Engineer: The target is a phasin domain-containing protein from Massilia: MERDENKRQPSSNDGPAGQAGSSVDRLRPWRRISSQLVALIGESGFCALFGRALRTMAVRYEWLSVNAARKSIDGLLSELERDLAGAERAMADIANAELLNTFTRQLSTLIGEALTARLLAHATAPEQDGPEDVQEHK

The starting minibinder is: SREQLEQVSEVMGVPATADGALAGLRELRRRVDAVERELGYAEATANARRQLDANEREMERVRAASQ

Predicted complex (target, then binder):
């Protein structure tokens, strides 16, 4: 069921949503904040906090089908990306922003607003010439 | 509070008890200290330590009330 890969990717950005030309990478803030948070709460801590944020939103966003109990950052973010790509674009942006806000609010109760704000500011910074070049994908 | 205890327990992977949550908060403090040395967020990590102190005091209060 996989060889159809020679056509369009059935995962993200496929024909349904479609407007790939100017798409914003909705997962970039998540990848950036997770890479910083692993040192503080570990991959399992990130996944637990992410799952708590998902459960908080589940009533309002029933179309999010991410497995909140998943113990892998890559797994969680791949599922989130799939769900957001399948949703109407404005709704995907609203849901993603609300999930990030919920997550960071919960993080603040653990480590305070100042450190949370530092981590979030880096994760959501606009593209920059130098830093993007420097290995943000490491 | 109970909600805070459960959050700490899930995030830090410790038992959902006041003693477990206290152990988790103390471990998180050690990691904040390590991050400060590595990343140099001195003011932000000082704020994080104050938050962790407040969280520990609340969990001590929870523990005392349940004993």
């Amino acid at each position: 069921m996989e060889r159809d890969e020679n056509k369009r990717q059935p995962s993200s950005n496929d024909g349904p949503a479609g407007q790939a030309g100017s798409s914003v990478d909705r997962l970039r803030p998540w990848r950036r904040i997770s890479s910083q948070l692993v040192a503080l709460i570990g991959e399992s801590g990130f996944c637990a906090l992410f799952g708590r944020a998902l459960r908080t939103m589940a009533v309002r966003y029933e179309w999010l089908s991410v497995n909140a109990a998943r113990k892998s950052i890559d797994g969680l973010l791949s599922e989130l990306e799939r769900d957001l790509a399948g949703a109407e674009r404005a709704m995907a942006d609203i849901a993603n922003a609300e999930l990030l806000n919920t997550f960071t609010r919960q993080l603040s109760t653990l480590i305070g607003e100042a450190l949370t704000a530092r981590l979030l500011a880096h994760a959501t910074a606009p593209e920059q010439d130098g830093p993007e070049d420097v290995q943000e994908h490491k | 509070s109970r909600e805070q205890l459960e959050q700490v327990s899930e995030v830090m992977g410790v038992p959902a008890t006041a003693d477990g949550a206290l152990a988790g908060l103390r471990e998180l403090r050690r990691r904040v200290d390590a991050v400060e040395r590595e990343l140099g967020y001195a003011e932000a990590t000082a704020n994080a330590r104050r938050q962790l102190d407040a969280n520990e005091r609340e969990m001590e209060r929870v523990r005392a009330a349940s004993q």

Analyst: All structures and binding effects here are a model's predictions, presumably reasonable but not measured.

Engineer: Would Q4I+V35W hurt the binder's grip on the target?

Analyst: Yes, predicted binding is far weaker, and the binder cannot be placed reliably. Binder Q4 has no stable contact, while V35 on helix 2 rests against target L40. Tryptophan may be too bulky there, though either substitution could be responsible.

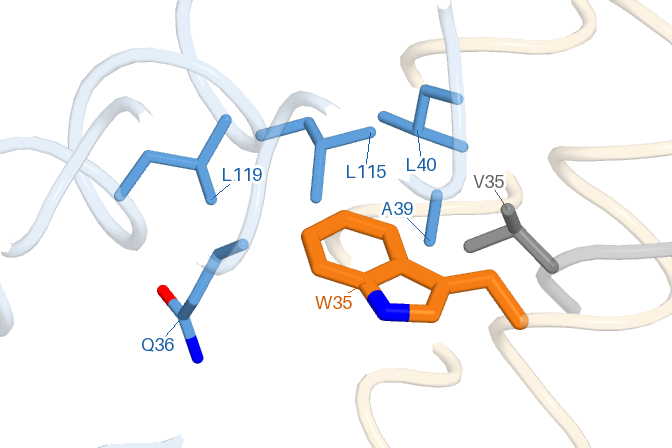
V35W near target L40 and L115, with the old side chain gray, the new one orange and target residues blue. Throughout, dashed lines are the polar contacts of just the one model drawn; some don't hold up in repeat predictions, and the text doesn't count them.

Engineer: What happens to affinity with M12R+L28H?

Analyst: Predicted affinity falls steeply, leaving no trustworthy pose. Binder M12 grazes target I41, and L28 lies against target L40 and I111. Charged or polar replacements probably suit this greasy patch poorly.

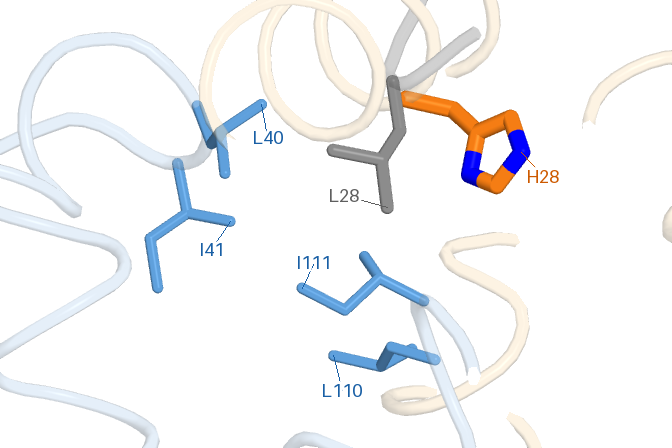
L28H laid onto the template's pose, beside target L40, I41, L110 and I111.

Engineer: Rate L52A: helps, hurts, or neutral?

Analyst: It hurts badly in the prediction. Binder L52 on helix 3 only brushes target L110, yet with alanine, binder A48 leaves target I111, N55 loses its hydrogen bond to target L110, and E10 loses its salt bridge to target R55. The leucine may brace the binder's helices.

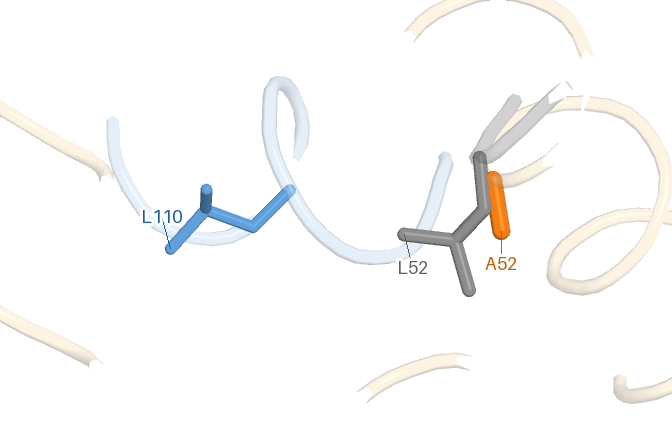
L52A beside target L110.

Engineer: In the model, does A44L+Q51H tighten or loosen the complex?

Analyst: It loosens it greatly, and the placement becomes uncertain. On helix 3, binder A44 meets target A114 and L115, while Q51 meets target I111 and G112. A larger side chain or a rigid ring might disrupt that close approach.

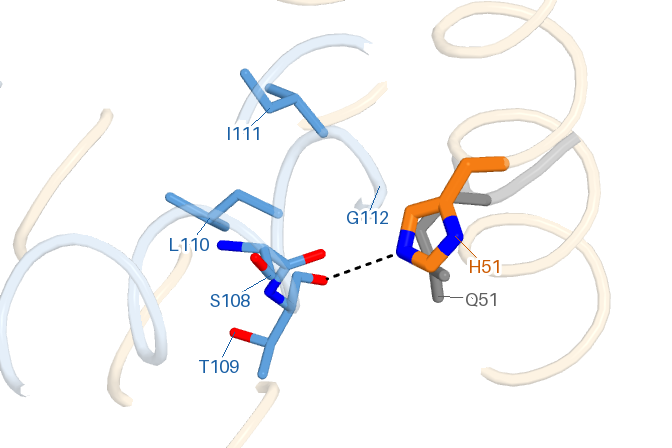
Q51H beside target T109, I111 and G112.

Engineer: Would E10A+R31Q be preferred over the starting design?

Analyst: No, the start is predicted to bind far better. Alanine removes binder E10's salt bridges to target R52 and R55. Glutamine still touches target L40 but lacks binder R31's hydrogen bond to its backbone. Either polar anchor, or both, could matter.

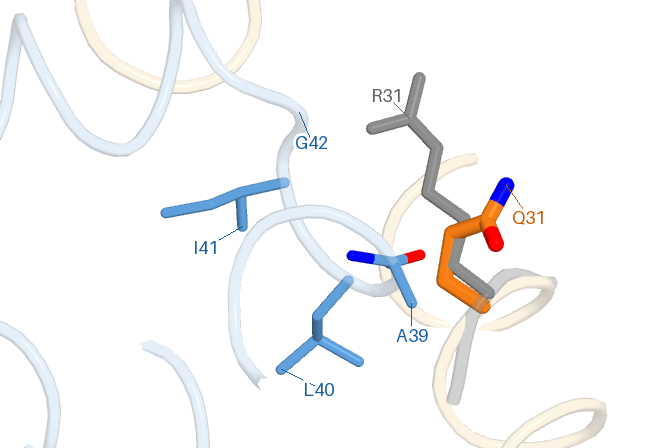
R31Q beside target A39, L40 and I41.

Engineer: Would V32M hurt the binder's grip?

Analyst: Yes, it is expected to weaken binding. Methionine presses on target L40, which valine only skims, but binder L28 loses target I111 and N47 loses its hydrogen bond to target A114. The longer chain may nudge the partners out of alignment.

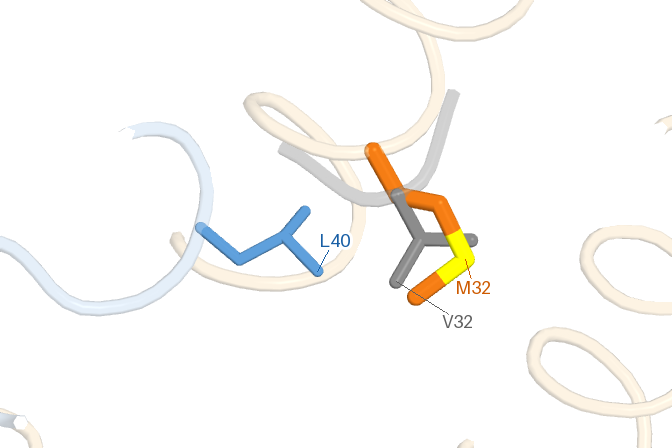
V32M beside target L40.

Engineer: What happens to affinity when L28K is introduced?

Analyst: Computed affinity drops sharply, and no dependable pose emerges. Binder L28 nestles against target L40 and I111, so lysine would presumably bury a charge among hydrocarbons.

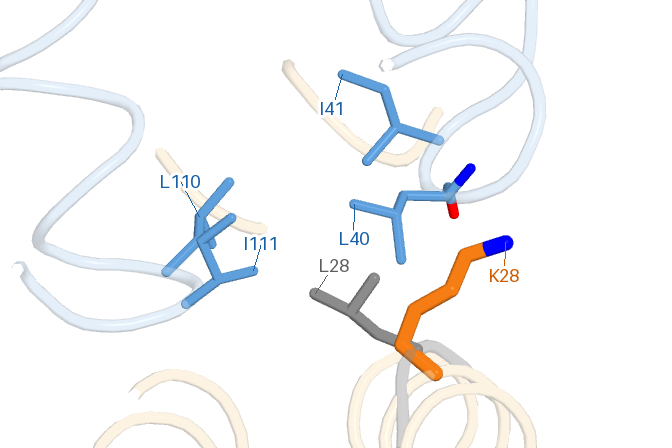
L28K laid onto the template's pose, beside target L40 and I111.

Engineer: Does Q7Y+E10D help, hurt, or do neither?

Analyst: It helps predicted binding, and this design becomes the template for further substitutions. On helix 1, binder Y7 adds contact with target L49 and retains a hydrogen bond to target Q106's backbone, though not the one to T109. Binder D10 keeps only the salt bridge to target R52, and binder V11 loses target L49 and L110. The ring may cover this nonpolar surface better, but neither substitution can be credited alone.

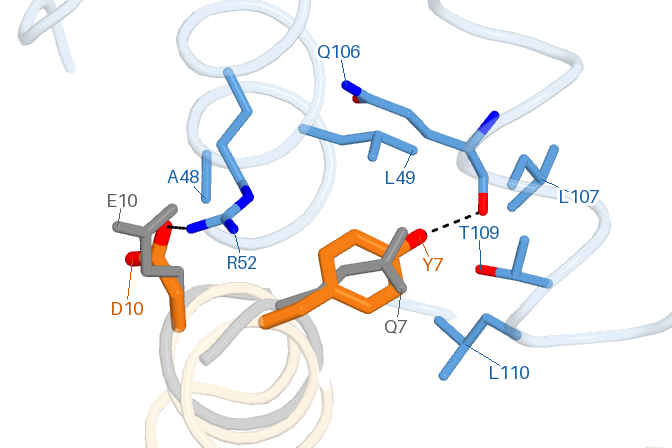
Q7Y+E10D beside target L49, R52, Q106 and L110.

Engineer: Does A44V+A48S tighten or loosen the modelled complex?

Analyst: It loosens it. Binder V44 still meets target A114 and L115, while S48 trades nonpolar contact with target I111 and L115 for a hydrogen bond to I111's backbone. That bond may not repay burying a hydroxyl, or valine may crowd its neighbors.

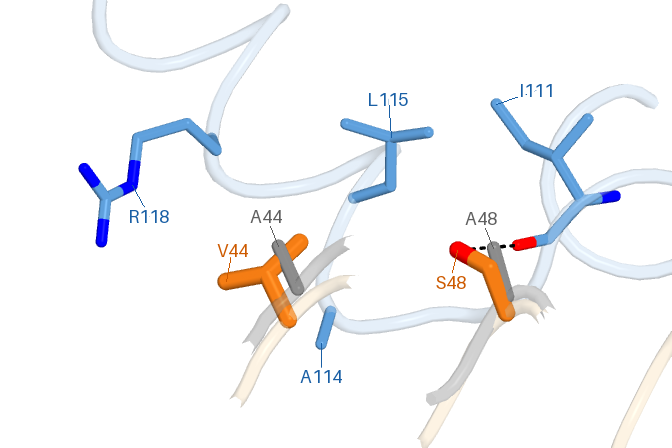
A44V+A48S beside target I111, A114 and L115.

Engineer: Would L28A+A44L be preferred over the template?

Analyst: No, the template is expected to bind far better. Alanine gives up binder L28's hold on target L40, L110 and I111, probably leaving a hollow. Binder L44 reaches target R118 in place of L115, which may add to the cost.

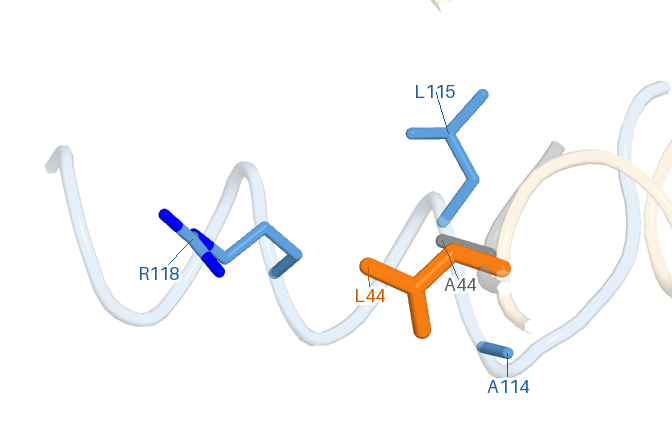
A44L beside target A114, L115 and R118.

Engineer: Would Y7L weaken the grip?

Analyst: No, predicted binding holds about steady, and the template keeps tyrosine. Leucine stays against target R52 and L110 but loses L49 and the hydrogen bond to Q106. Binder V11 regains target L49 and L110, perhaps compensating.

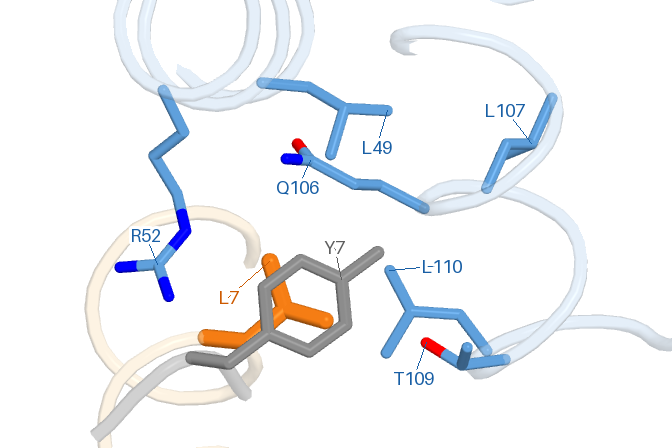
Y7L beside target L49, R52, Q106 and L110.

Engineer: How does affinity respond to Y7A+L28V?

Analyst: It falls a long way in the model, with no credible placement. Binder Y7 and L28 both touch target L110, from different helices. Shortening both plausibly removes too much nonpolar contact.

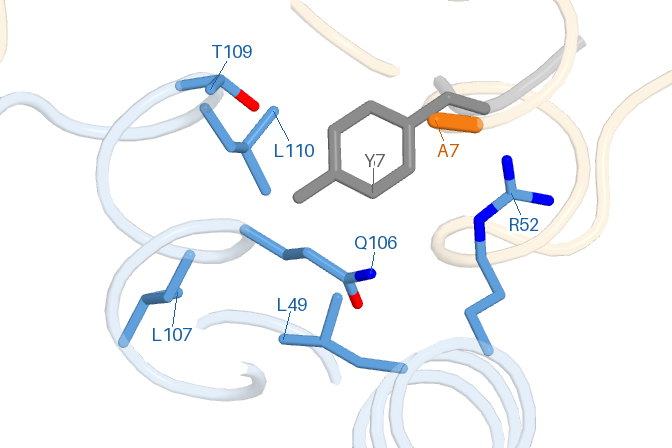
Y7A beside target L49, R52 and L110.

Engineer: How would you rate Y7F+L28Q?

Analyst: It hurts predicted binding severely. Binder F7 loses target L110 and the hydrogen bond to Q106. Binder Q28 bonds to target L40's backbone and keeps I111, but no longer packs against L40 or L110. An amide may be a poor exchange for leucine, though the lost tyrosine hydroxyl could also count.

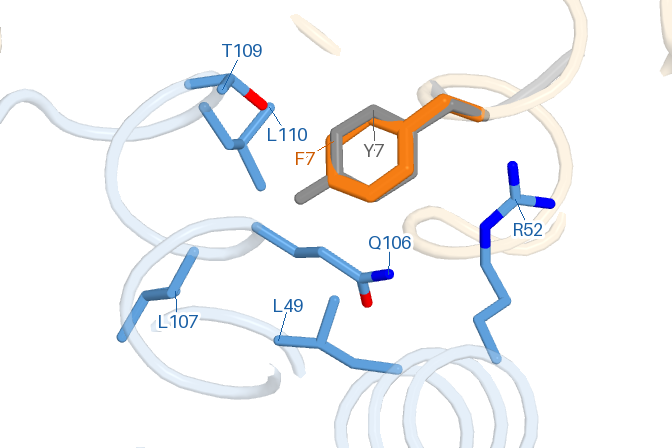
Y7F beside target L49, R52 and Q106.

Engineer: In the model, does Q51V tighten or loosen the complex?

Analyst: It tightens it, so V51 joins Y7 and D10 in the template. Valine keeps target I111 and G112 and exchanges T109 for L110. Among other shifts, binder V11 gains target L110 and Y41 gains target L115. A compact nonpolar side chain seems to suit this turn between target helices.

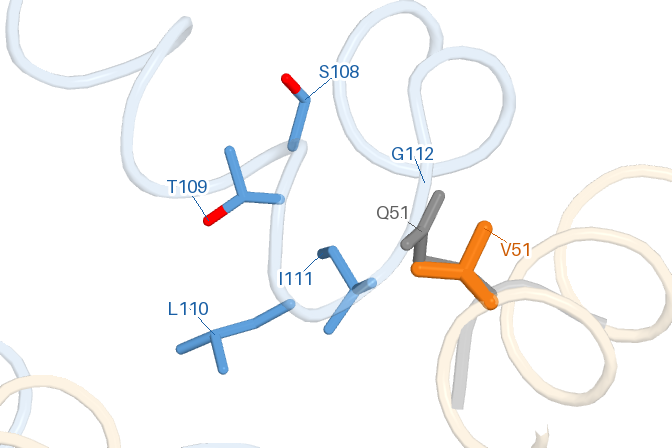
Q51V beside target L110, I111 and G112.

Engineer: Would L39V engage the target better than the template does?

Analyst: No, the template is predicted to bind better. Binder L39 on helix 2 has only a glancing contact with target Q36, and valine has no lasting one. So small a difference does not really explain the result.

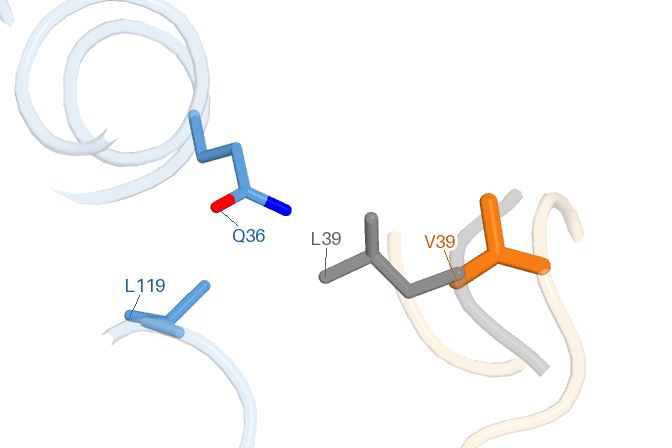
L39V near target Q36 and L119.

Engineer: Would Y7L+N55H hurt the binder's hold?

Analyst: No, it improves predicted binding, and both substitutions enter the template. Binder L7 rests on target R52, T109 and L110, giving up L49 and Q106. On helix 3, binder H55 hydrogen bonds to the backbones of target T109 and L110, where asparagine reaches only T109. Since Y7L alone is neutral, histidine may be responsible, but that comparison comes from an earlier template.

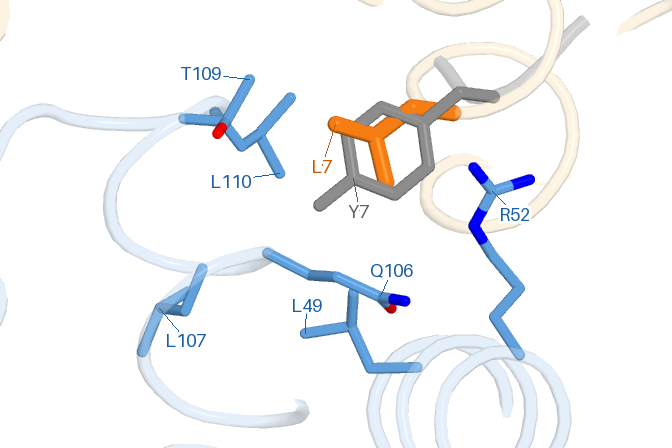
Y7L beside target R52, T109 and L110.

Engineer: What happens to affinity with L52Y?

Analyst: Predicted affinity falls heavily. Where leucine just grazes target L110, tyrosine leans on target I111. Meanwhile binder L28 loses target L40, and binder T45 and A48 lose target L115. The ring may wedge the surfaces apart.

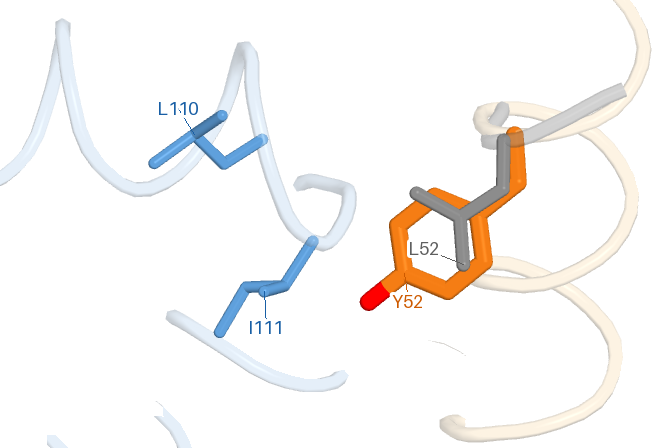
L52Y beside target L110 and I111.

Engineer: Rate L28Y: helps, hurts, or neutral?

Analyst: It hurts greatly in the model. Tyrosine keeps target L40 and swaps L110 for I111, while binder V35 regains target L40. These contacts do not account for the drop, though a bulky ring with a polar tip may fit poorly here.

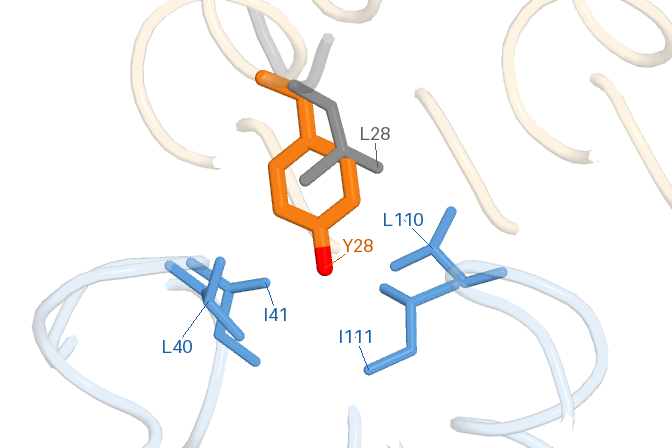
L28Y beside target L40, L110 and I111.

Engineer: Does L7Q+H55N tighten or loosen the computed complex?

Analyst: It loosens it greatly. Binder Q7 restores hydrogen bonds to target Q106 and T109, but binder N55 lacks the bond to target L110's backbone, and binder L28 also loses L110. Extra hydrogen bonds need not help, perhaps because polar groups must shed water to form them. The two effects cannot be separated here.

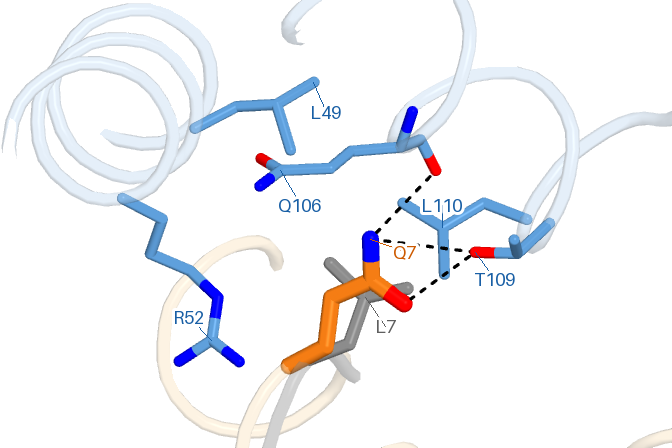
L7Q beside target R52, Q106, T109 and L110.

Engineer: Which design is best overall?

Analyst: The one carrying Q7L+E10D+Q51V+N55H, which has a confidently modelled interface and is predicted to bind far better than the start: SREQLELVSDVMGVPATADGALAGLRELRRRVDAVERELGYAEATANARRVLDAHEREMERVRAASQ

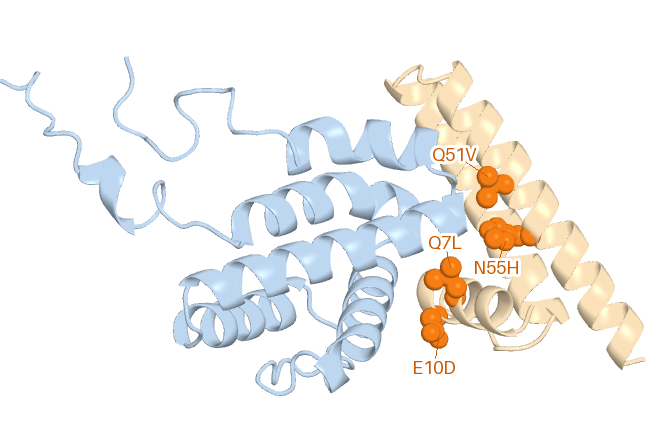
The whole final complex, with the target pale blue, the binder pale orange and side chains that differ from the start as orange spheres.

Engineer: What does this target want from a binder?

Analyst: The predictions favor closely fitted nonpolar side chains over target L40, L110, I111 and L115. Binder position 28 favors leucine: lysine and tyrosine each fare far worse, as does every paired substitution involving it. Position 7 accepts leucine or tyrosine, and position 51 prefers valine to glutamine. Binder V11, never varied, covers target I41, G45, L49 and L110. Alanine looks safest at binder 44 and 48, though that evidence comes only from pairs.

Around this core, the favored design places binder D10 against target R52, while binder R31 and H55 hydrogen bond to the target backbone, the former at L40 and the latter at T109 and L110. The predictions also favor keeping binder V32, L39 and L52, although they hardly touch the target. They argue against putting charged or polar groups in the greasy center, hollowing it out, or adding bulk that gains one contact at the expense of several others.